This site on a PilZ domain-containing protein from Terrihabitans mixes very different kinds of chemistry. Arginines crowd its strands and loops, interspersed with acidic residues, a tryptophan and small hydrophobic side chains. A binder has to displace water from this surface and compensate the polar groups it covers. All structures and outcomes here come from computational prediction, and none has been tested in the laboratory.

The target sequence, possibly a single domain of the protein, is: MDPADNKRRSPRMRTMKGASVILPGSASAFSCVMRNLSEHGALVELPSTIGIPGAVILQTQDGTLNRHCRVVWRTEVRLGLEFTD

The starting design is an antibody Fv: VH: DVQLQESGPSLVKPSQTLSLTCSVTGDSVGSGAWSWIRKFPGNRLEYMGYVDDDGRSGYNPSLKSRISITRDTSKNQYYLDLNSVTTEDTATYYCANETLAYWGQGTLVTVSA VL: DIVLTQSPATLSVTPGNSVSLSCRASQSIEEELHWYQQKSHESPRLLIKFANTLMSGIPSRFSGSGSGTDFTLSINSVETEDFGMYFCQQNNQFPPTFGGGTKLEIK

Binder residues carry H: for the heavy chain or L: for the light chain, and target residues have no prefix. Numbering is sequential along each chain. Each trial is built on and compared with the reference, the best design so far.

At the start, the aspartates of CDR-H2 face Arg14, Arg35 and Arg78, while CDR-H3 lies against Trp73. The light chain covers the stretch from Arg70 to Glu76 and the loop around Pro53.

## Trial 1: H:G58D and L:F50M

Together, H:G58D and L:F50M are predicted to diminish binding sharply, and the starting design remains the reference. H:Gly58 in CDR-H2 only grazes Glu76, while L:Phe50 in CDR-L2 rests against Arg70 and Val72. The variant cannot be placed on the target with confidence, so its contacts are unknown. An aspartate could repel Glu76, and a flexible methionine may replace a flat ring poorly, but the two effects cannot be separated.

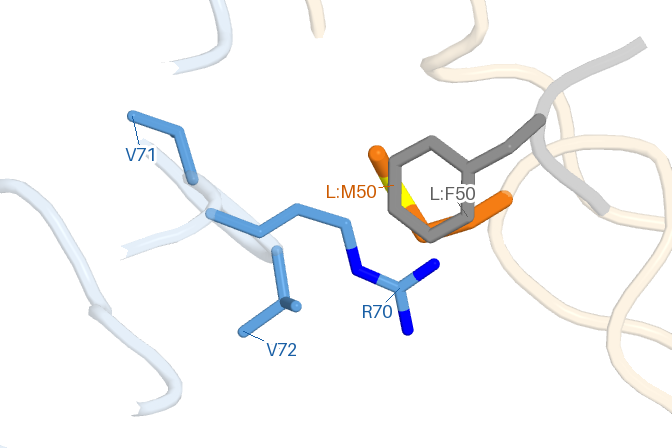
L:F50M beside Arg70, Val71 and Val72, with the old side chain in gray, the new one in orange and target residues in blue, as in all close-ups. Dashes in these pictures mark polar contacts in a single prediction; the description keeps to bonds found in a majority of the models.

## Trial 2: H:S31D and L:E32Q

The pair H:S31D and L:E32Q is predicted to boost binding and becomes the reference. In CDR-H1, H:Ser31 hardly reaches Arg12, whereas H:Asp31 makes a backbone hydrogen bond to Arg8. In CDR-L1, position 32 gives up a salt bridge with Arg74 to lie against Gly54 and hydrogen-bond to the Val71 backbone. Unlike a carboxylate, an amide can donate to a backbone carbonyl, which may suit this spot. Either substitution could supply the gain, which comes despite lost CDR-H2 contacts with Asn36 and Arg14.

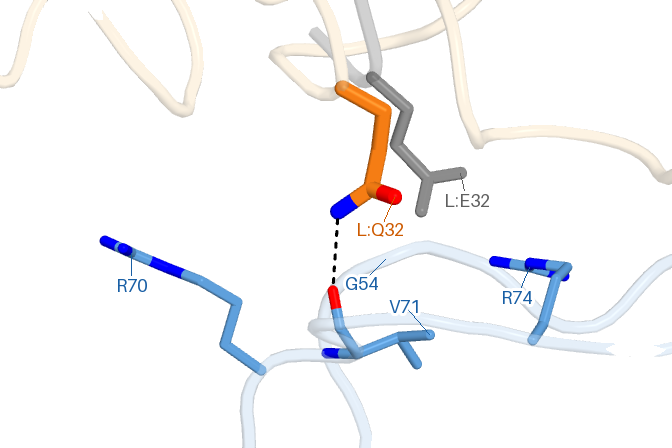
L:E32Q with Gly54, Arg70, Val71 and Arg74.

## Trial 3: L:N92W

With L:N92W in CDR-L3, predicted binding is about the same, so the reference stands. Tryptophan keeps the backbone hydrogen bond to Arg74 and adds contact with Pro53. Meanwhile L:Gln32 loses touch with Gly54, and L:Lys49 loses its salt bridge with Asp5. These losses may offset what the large ring adds.

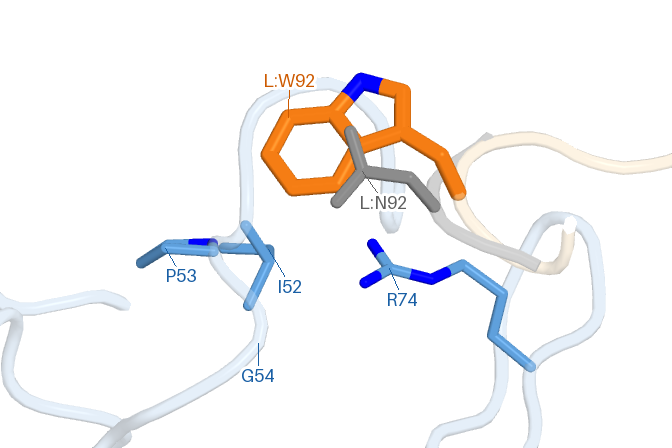
L:N92W with Ile52, Pro53, Gly54 and Arg74.

## Trial 4: H:E98Q and L:F94Y

Combining H:E98Q with L:F94Y leaves predicted binding essentially unchanged, and neither is kept. H:Gln98 in CDR-H3 still lies against Trp73, but lacks the glutamate's hydrogen bond to it and salt bridge with Arg8. Those polar contacts therefore look dispensable, although a new bridge from H:Asp53 to Arg14 may compensate. In CDR-L3, L:Tyr94 covers Thr75 and Glu76 as phenylalanine does, with no new partner for its hydroxyl.

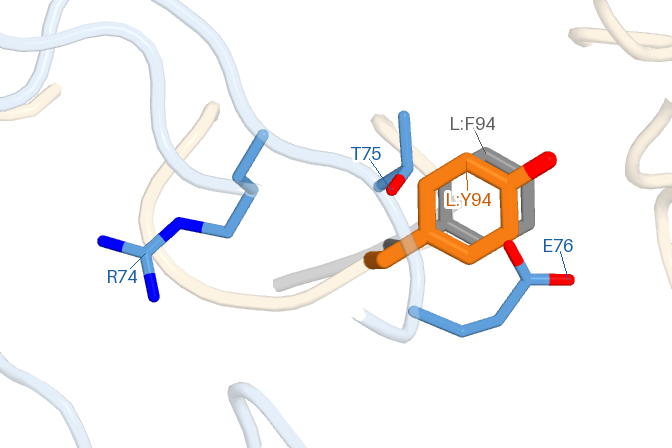
L:F94Y with Arg74, Thr75 and Glu76.

## Trial 5: H:E98V and H:Y102L

H:E98V and H:Y102L, both in CDR-H3, are predicted to diminish binding greatly and are discarded. Position 98 loses Arg8 and Trp73, position 102 loses Met1, and neither new side chain finds a lasting partner. Glutamine at 98 is tolerated while still touching Trp73, so losing that packing is a plausible cause. The loss of the tyrosine could also be responsible.

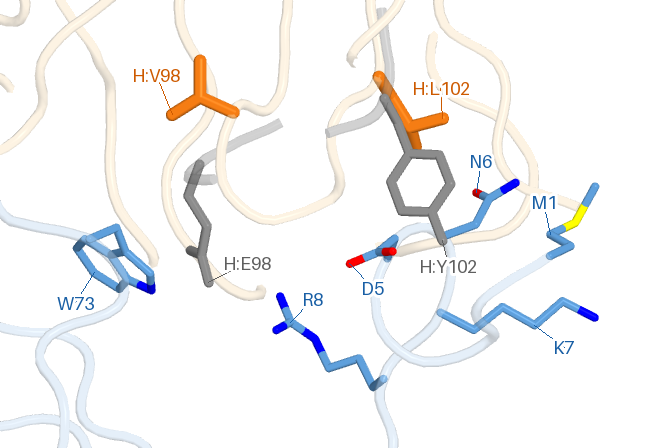
H:E98V and H:Y102L with Met1, Asp5, Asn6, Lys7, Arg8 and Trp73.

## Trial 6: H:Y50K and L:Q93P

Introducing H:Y50K and L:Q93P is predicted to diminish binding, so the reference is retained. H:Tyr50 in CDR-H2 touches Thr75 and hydrogen-bonds to Glu76, while the lysine lies along Trp73 and Thr75 without that bond. The neighbouring aspartates change partners: H:Asp53 trades Arg78 for Arg12, and H:Asp54 loses Arg35. Added positive charge may unsettle a loop that faces so many arginines. Position 93 only brushes Arg74 before and after, but proline could still constrain CDR-L3 unfavourably.

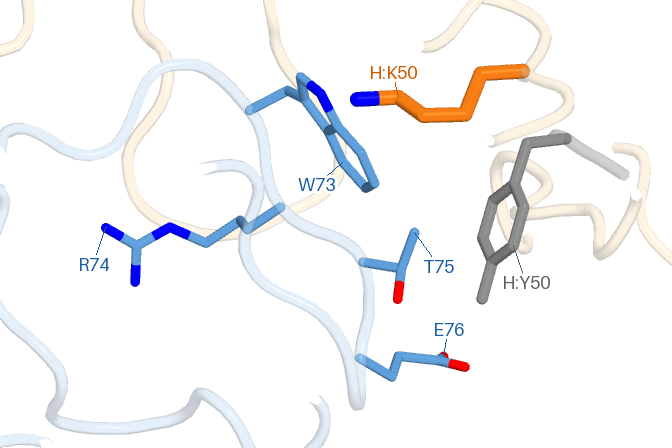
H:Y50K with Trp73, Arg74, Thr75 and Glu76.

## Trial 7: L:Q32V

On its own, L:Q32V is predicted to diminish binding and is not adopted. Valine scarcely reaches Gly54 and cannot make the glutamine's hydrogen bond to the Val71 backbone. The hydrogen bonds from L:Asn91 to Arg74 and from H:Glu98 to Trp73 disappear too. A long, polar side chain here seems to help seat the binder along this strand.

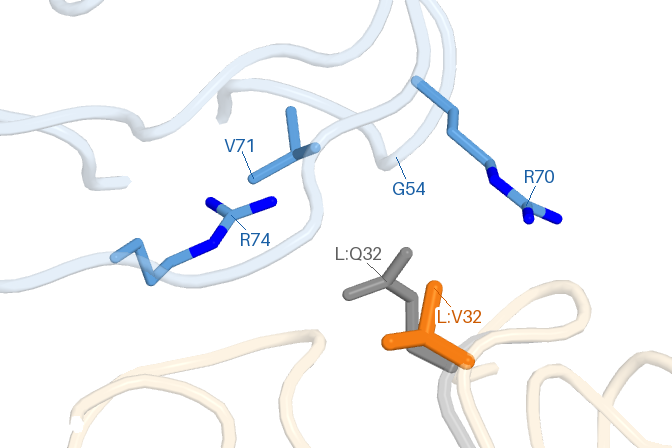
L:Q32V with Gly54, Arg70, Val71 and Arg74.

## Trial 8: L:N92S

L:N92S makes no appreciable difference to predicted binding, and asparagine stays. Serine preserves the hydrogen bond to Arg74, as expected for a bond made by the binder's backbone. The asparagine side chain apparently contributes little.

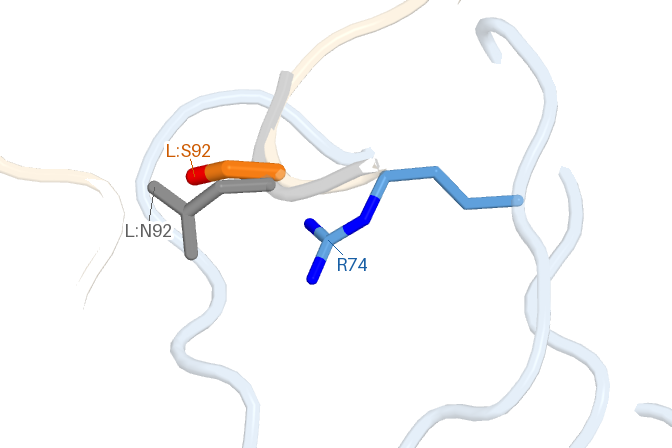
L:N92S beside Arg74.

## Trial 9: H:D52G and H:A101S

Predicted binding holds level with H:D52G and H:A101S, and the reference is unchanged. Glycine removes the salt bridge from position 52 to Arg78, and serine at 101 loses the alanine's marginal contact with Asp5. However, H:Asp31 picks up Arg12 and Arg14, and H:Asp53 gains Arg35. The acidic cluster appears able to make up for a missing member by finding other arginines.

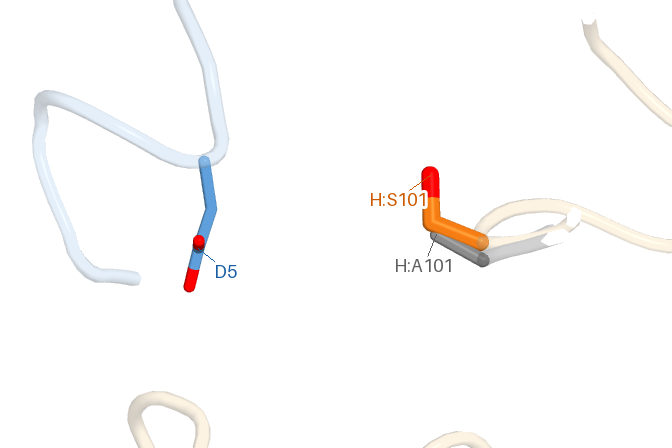
H:A101S beside Asp5.

## Trial 10: L:N92R

L:N92R is predicted to boost binding, and this variant becomes the reference. Arginine retains the backbone hydrogen bond to Arg74, lies against Pro53 and hydrogen-bonds to the Ile52 backbone. Tryptophan also reaches Pro53 without a net gain, so the bond to Ile52 is the likelier explanation. A long side chain tipped with hydrogen-bond donors suits exposed loop carbonyls, evidently well enough to outweigh the like charge of nearby Arg74.

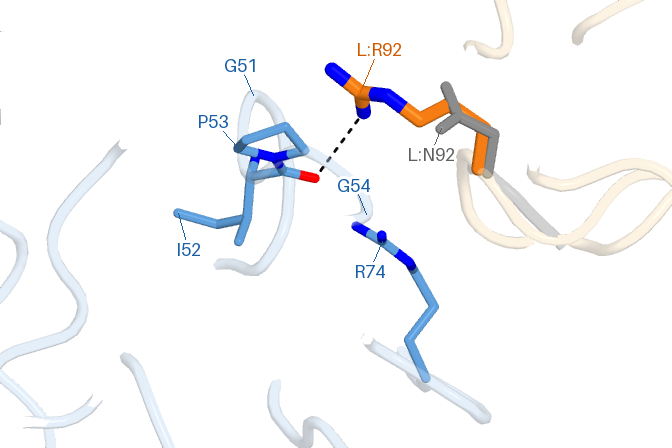
L:N92R with Gly51, Ile52, Pro53, Gly54 and Arg74.

## Trial 11: H:R56N and L:R92N

Pairing H:R56N with the reversion L:R92N is predicted to diminish binding, so both arginines stay. H:Arg56 in CDR-H2 forms a salt bridge with Glu45 but sits close to Arg35 and Arg78, and asparagine removes the attraction and repulsion alike. L:Asn92 gives up Ile52 and Pro53. The reversion could account for the decline by itself, leaving the effect at position 56 unresolved.

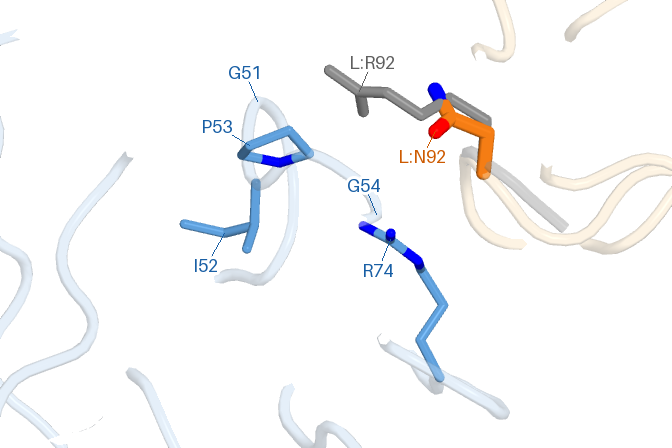
L:R92N with Gly51, Ile52, Pro53, Gly54 and Arg74.

## Trial 12: H:Y50E

H:Y50E is predicted to have little effect on binding and is not taken up. Glutamate still touches Thr75 but loses the tyrosine's packing and hydrogen bond with Glu76, while H:Asp54 regains Arg14. Neither the ring nor its hydrogen bond seems essential. This suggests that the decline in trial 6 has more to do with the lysine itself or the accompanying proline.

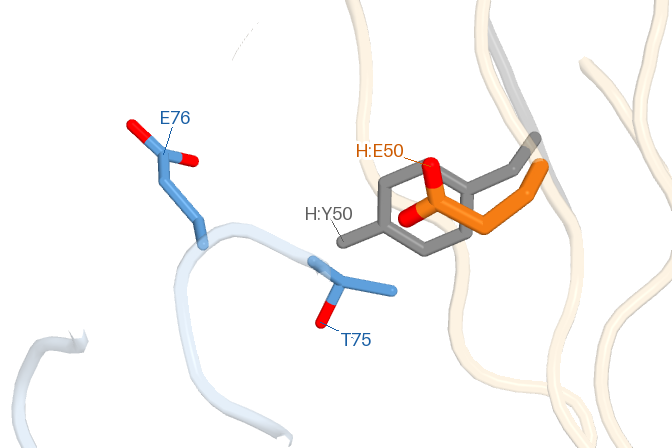
H:Y50E with Thr75 and Glu76.

## Trial 13: H:D31N and L:R92N

H:D31N together with L:R92N is predicted to diminish binding, and the reference is kept. H:Asn31 lacks the aspartate's backbone hydrogen bond to Arg8 and has no persistent target contact. Position 92 again loses Ile52 and Pro53. Because this reversion already undoes a known predicted gain, the trial does not establish how much the charge at position 31 matters.

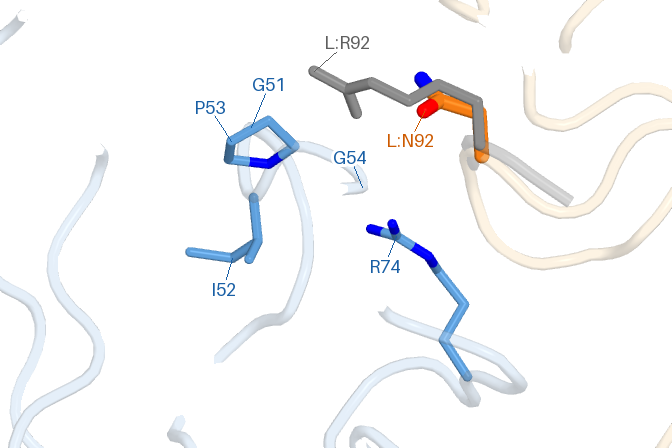
L:R92N with Gly51, Ile52, Pro53, Gly54 and Arg74.

## Trial 14: H:Y50E and H:E98P

In combination, H:Y50E and H:E98P are predicted to boost binding, and both enter the reference. H:Glu50 again keeps Thr75 and lets go of Glu76. H:Pro98 drops the salt bridge with Arg8 but stays against Trp73, a natural pairing of a proline ring with an aromatic face. CDR-H2 also resettles: H:Asp52 lies against Arg78, H:Asp53 gains Arg35 and Leu43, and the unfavourable approaches of H:Asp54 to Glu45 and H:Arg56 to Arg35 vanish, as does the latter's bridge with Glu45.

Since H:Y50E alone is neutral, the gain points to the proline, by itself or with the glutamate. It may stiffen CDR-H3 in a helpful shape.

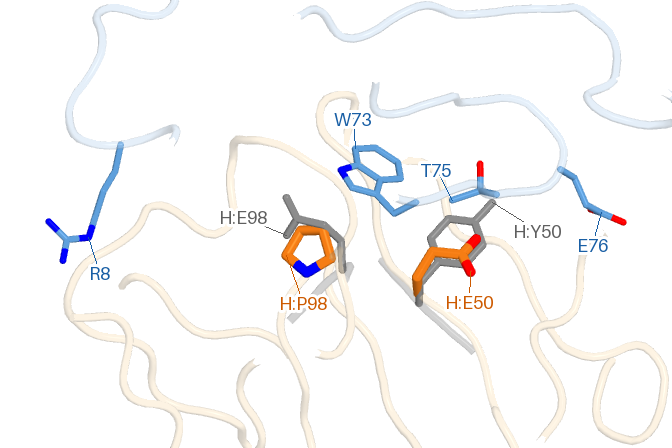
H:E98P and H:Y50E with Arg8, Trp73, Thr75 and Glu76.

## Trial 15: L:F50I

The substitution L:F50I is predicted to diminish binding, so phenylalanine stays. Isoleucine keeps contact with Arg70 but misses Val72, and L:Arg92 slips off Pro53. New salt bridges from H:Asp31 to Arg14 and from L:Lys49 to Glu82 do not make up the difference. The broad ring seems to span Arg70 and Val72 in a way the branched side chain cannot.

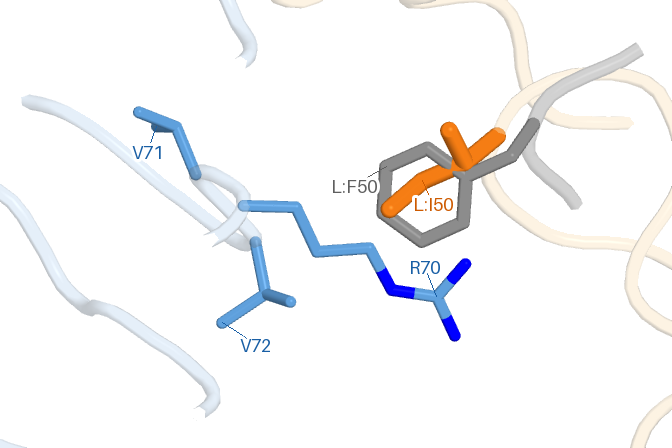
L:F50I with Arg70, Val71 and Val72.

## The resulting design

The best design overall comes from trial 14 and carries H:S31D, H:Y50E, H:E98P, L:E32Q and L:N92R. Its interface is modelled with confidence, and these substitutions are predicted to boost binding greatly over the start.

Its sequence is: VH: DVQLQESGPSLVKPSQTLSLTCSVTGDSVGDGAWSWIRKFPGNRLEYMGEVDDDGRSGYNPSLKSRISITRDTSKNQYYLDLNSVTTEDTATYYCANPTLAYWGQGTLVTVSA VL: DIVLTQSPATLSVTPGNSVSLSCRASQSIEEQLHWYQQKSHESPRLLIKFANTLMSGIPSRFSGSGSGTDFTLSINSVETEDFGMYFCQQNRQFPPTFGGGTKLEIK

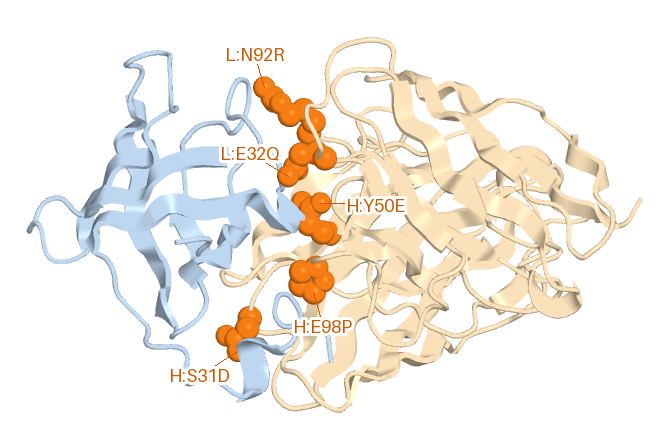
The whole final complex, with the target in pale blue, the binder in pale orange and side chains that differ from the start as orange spheres.

## What the target wants

The predictions favor a binder that fits closely along Arg70 to Glu76 and reaches the neighbouring loop's backbone. The clearest preferences are in the light chain: an aromatic ring at L:50 across Arg70 and Val72, glutamine at L:32 for the Val71 backbone, and arginine at L:92 for Ile52 and Pro53. Backbone hydrogen bonds from L:91 and L:92 hold Arg74, and either phenylalanine or tyrosine at L:94 covers Thr75 and Glu76.

In the heavy chain, the predictions favor keeping H:98 against Trp73, with proline the best option tried, alongside glutamate at H:50. Aspartates at H:31 and H:52 to H:54 complement Arg12, Arg35 and Arg78, though individual salt bridges appear interchangeable.

Avoid a short hydrophobic residue at L:32 and a branched aliphatic one at L:50, and expect little from bulk alone at L:92. Lysine at H:50, aspartate at H:58, methionine at L:50, proline at L:93, valine at H:98 and leucine at H:102 also call for caution, although each is predicted to diminish binding only as part of a pair.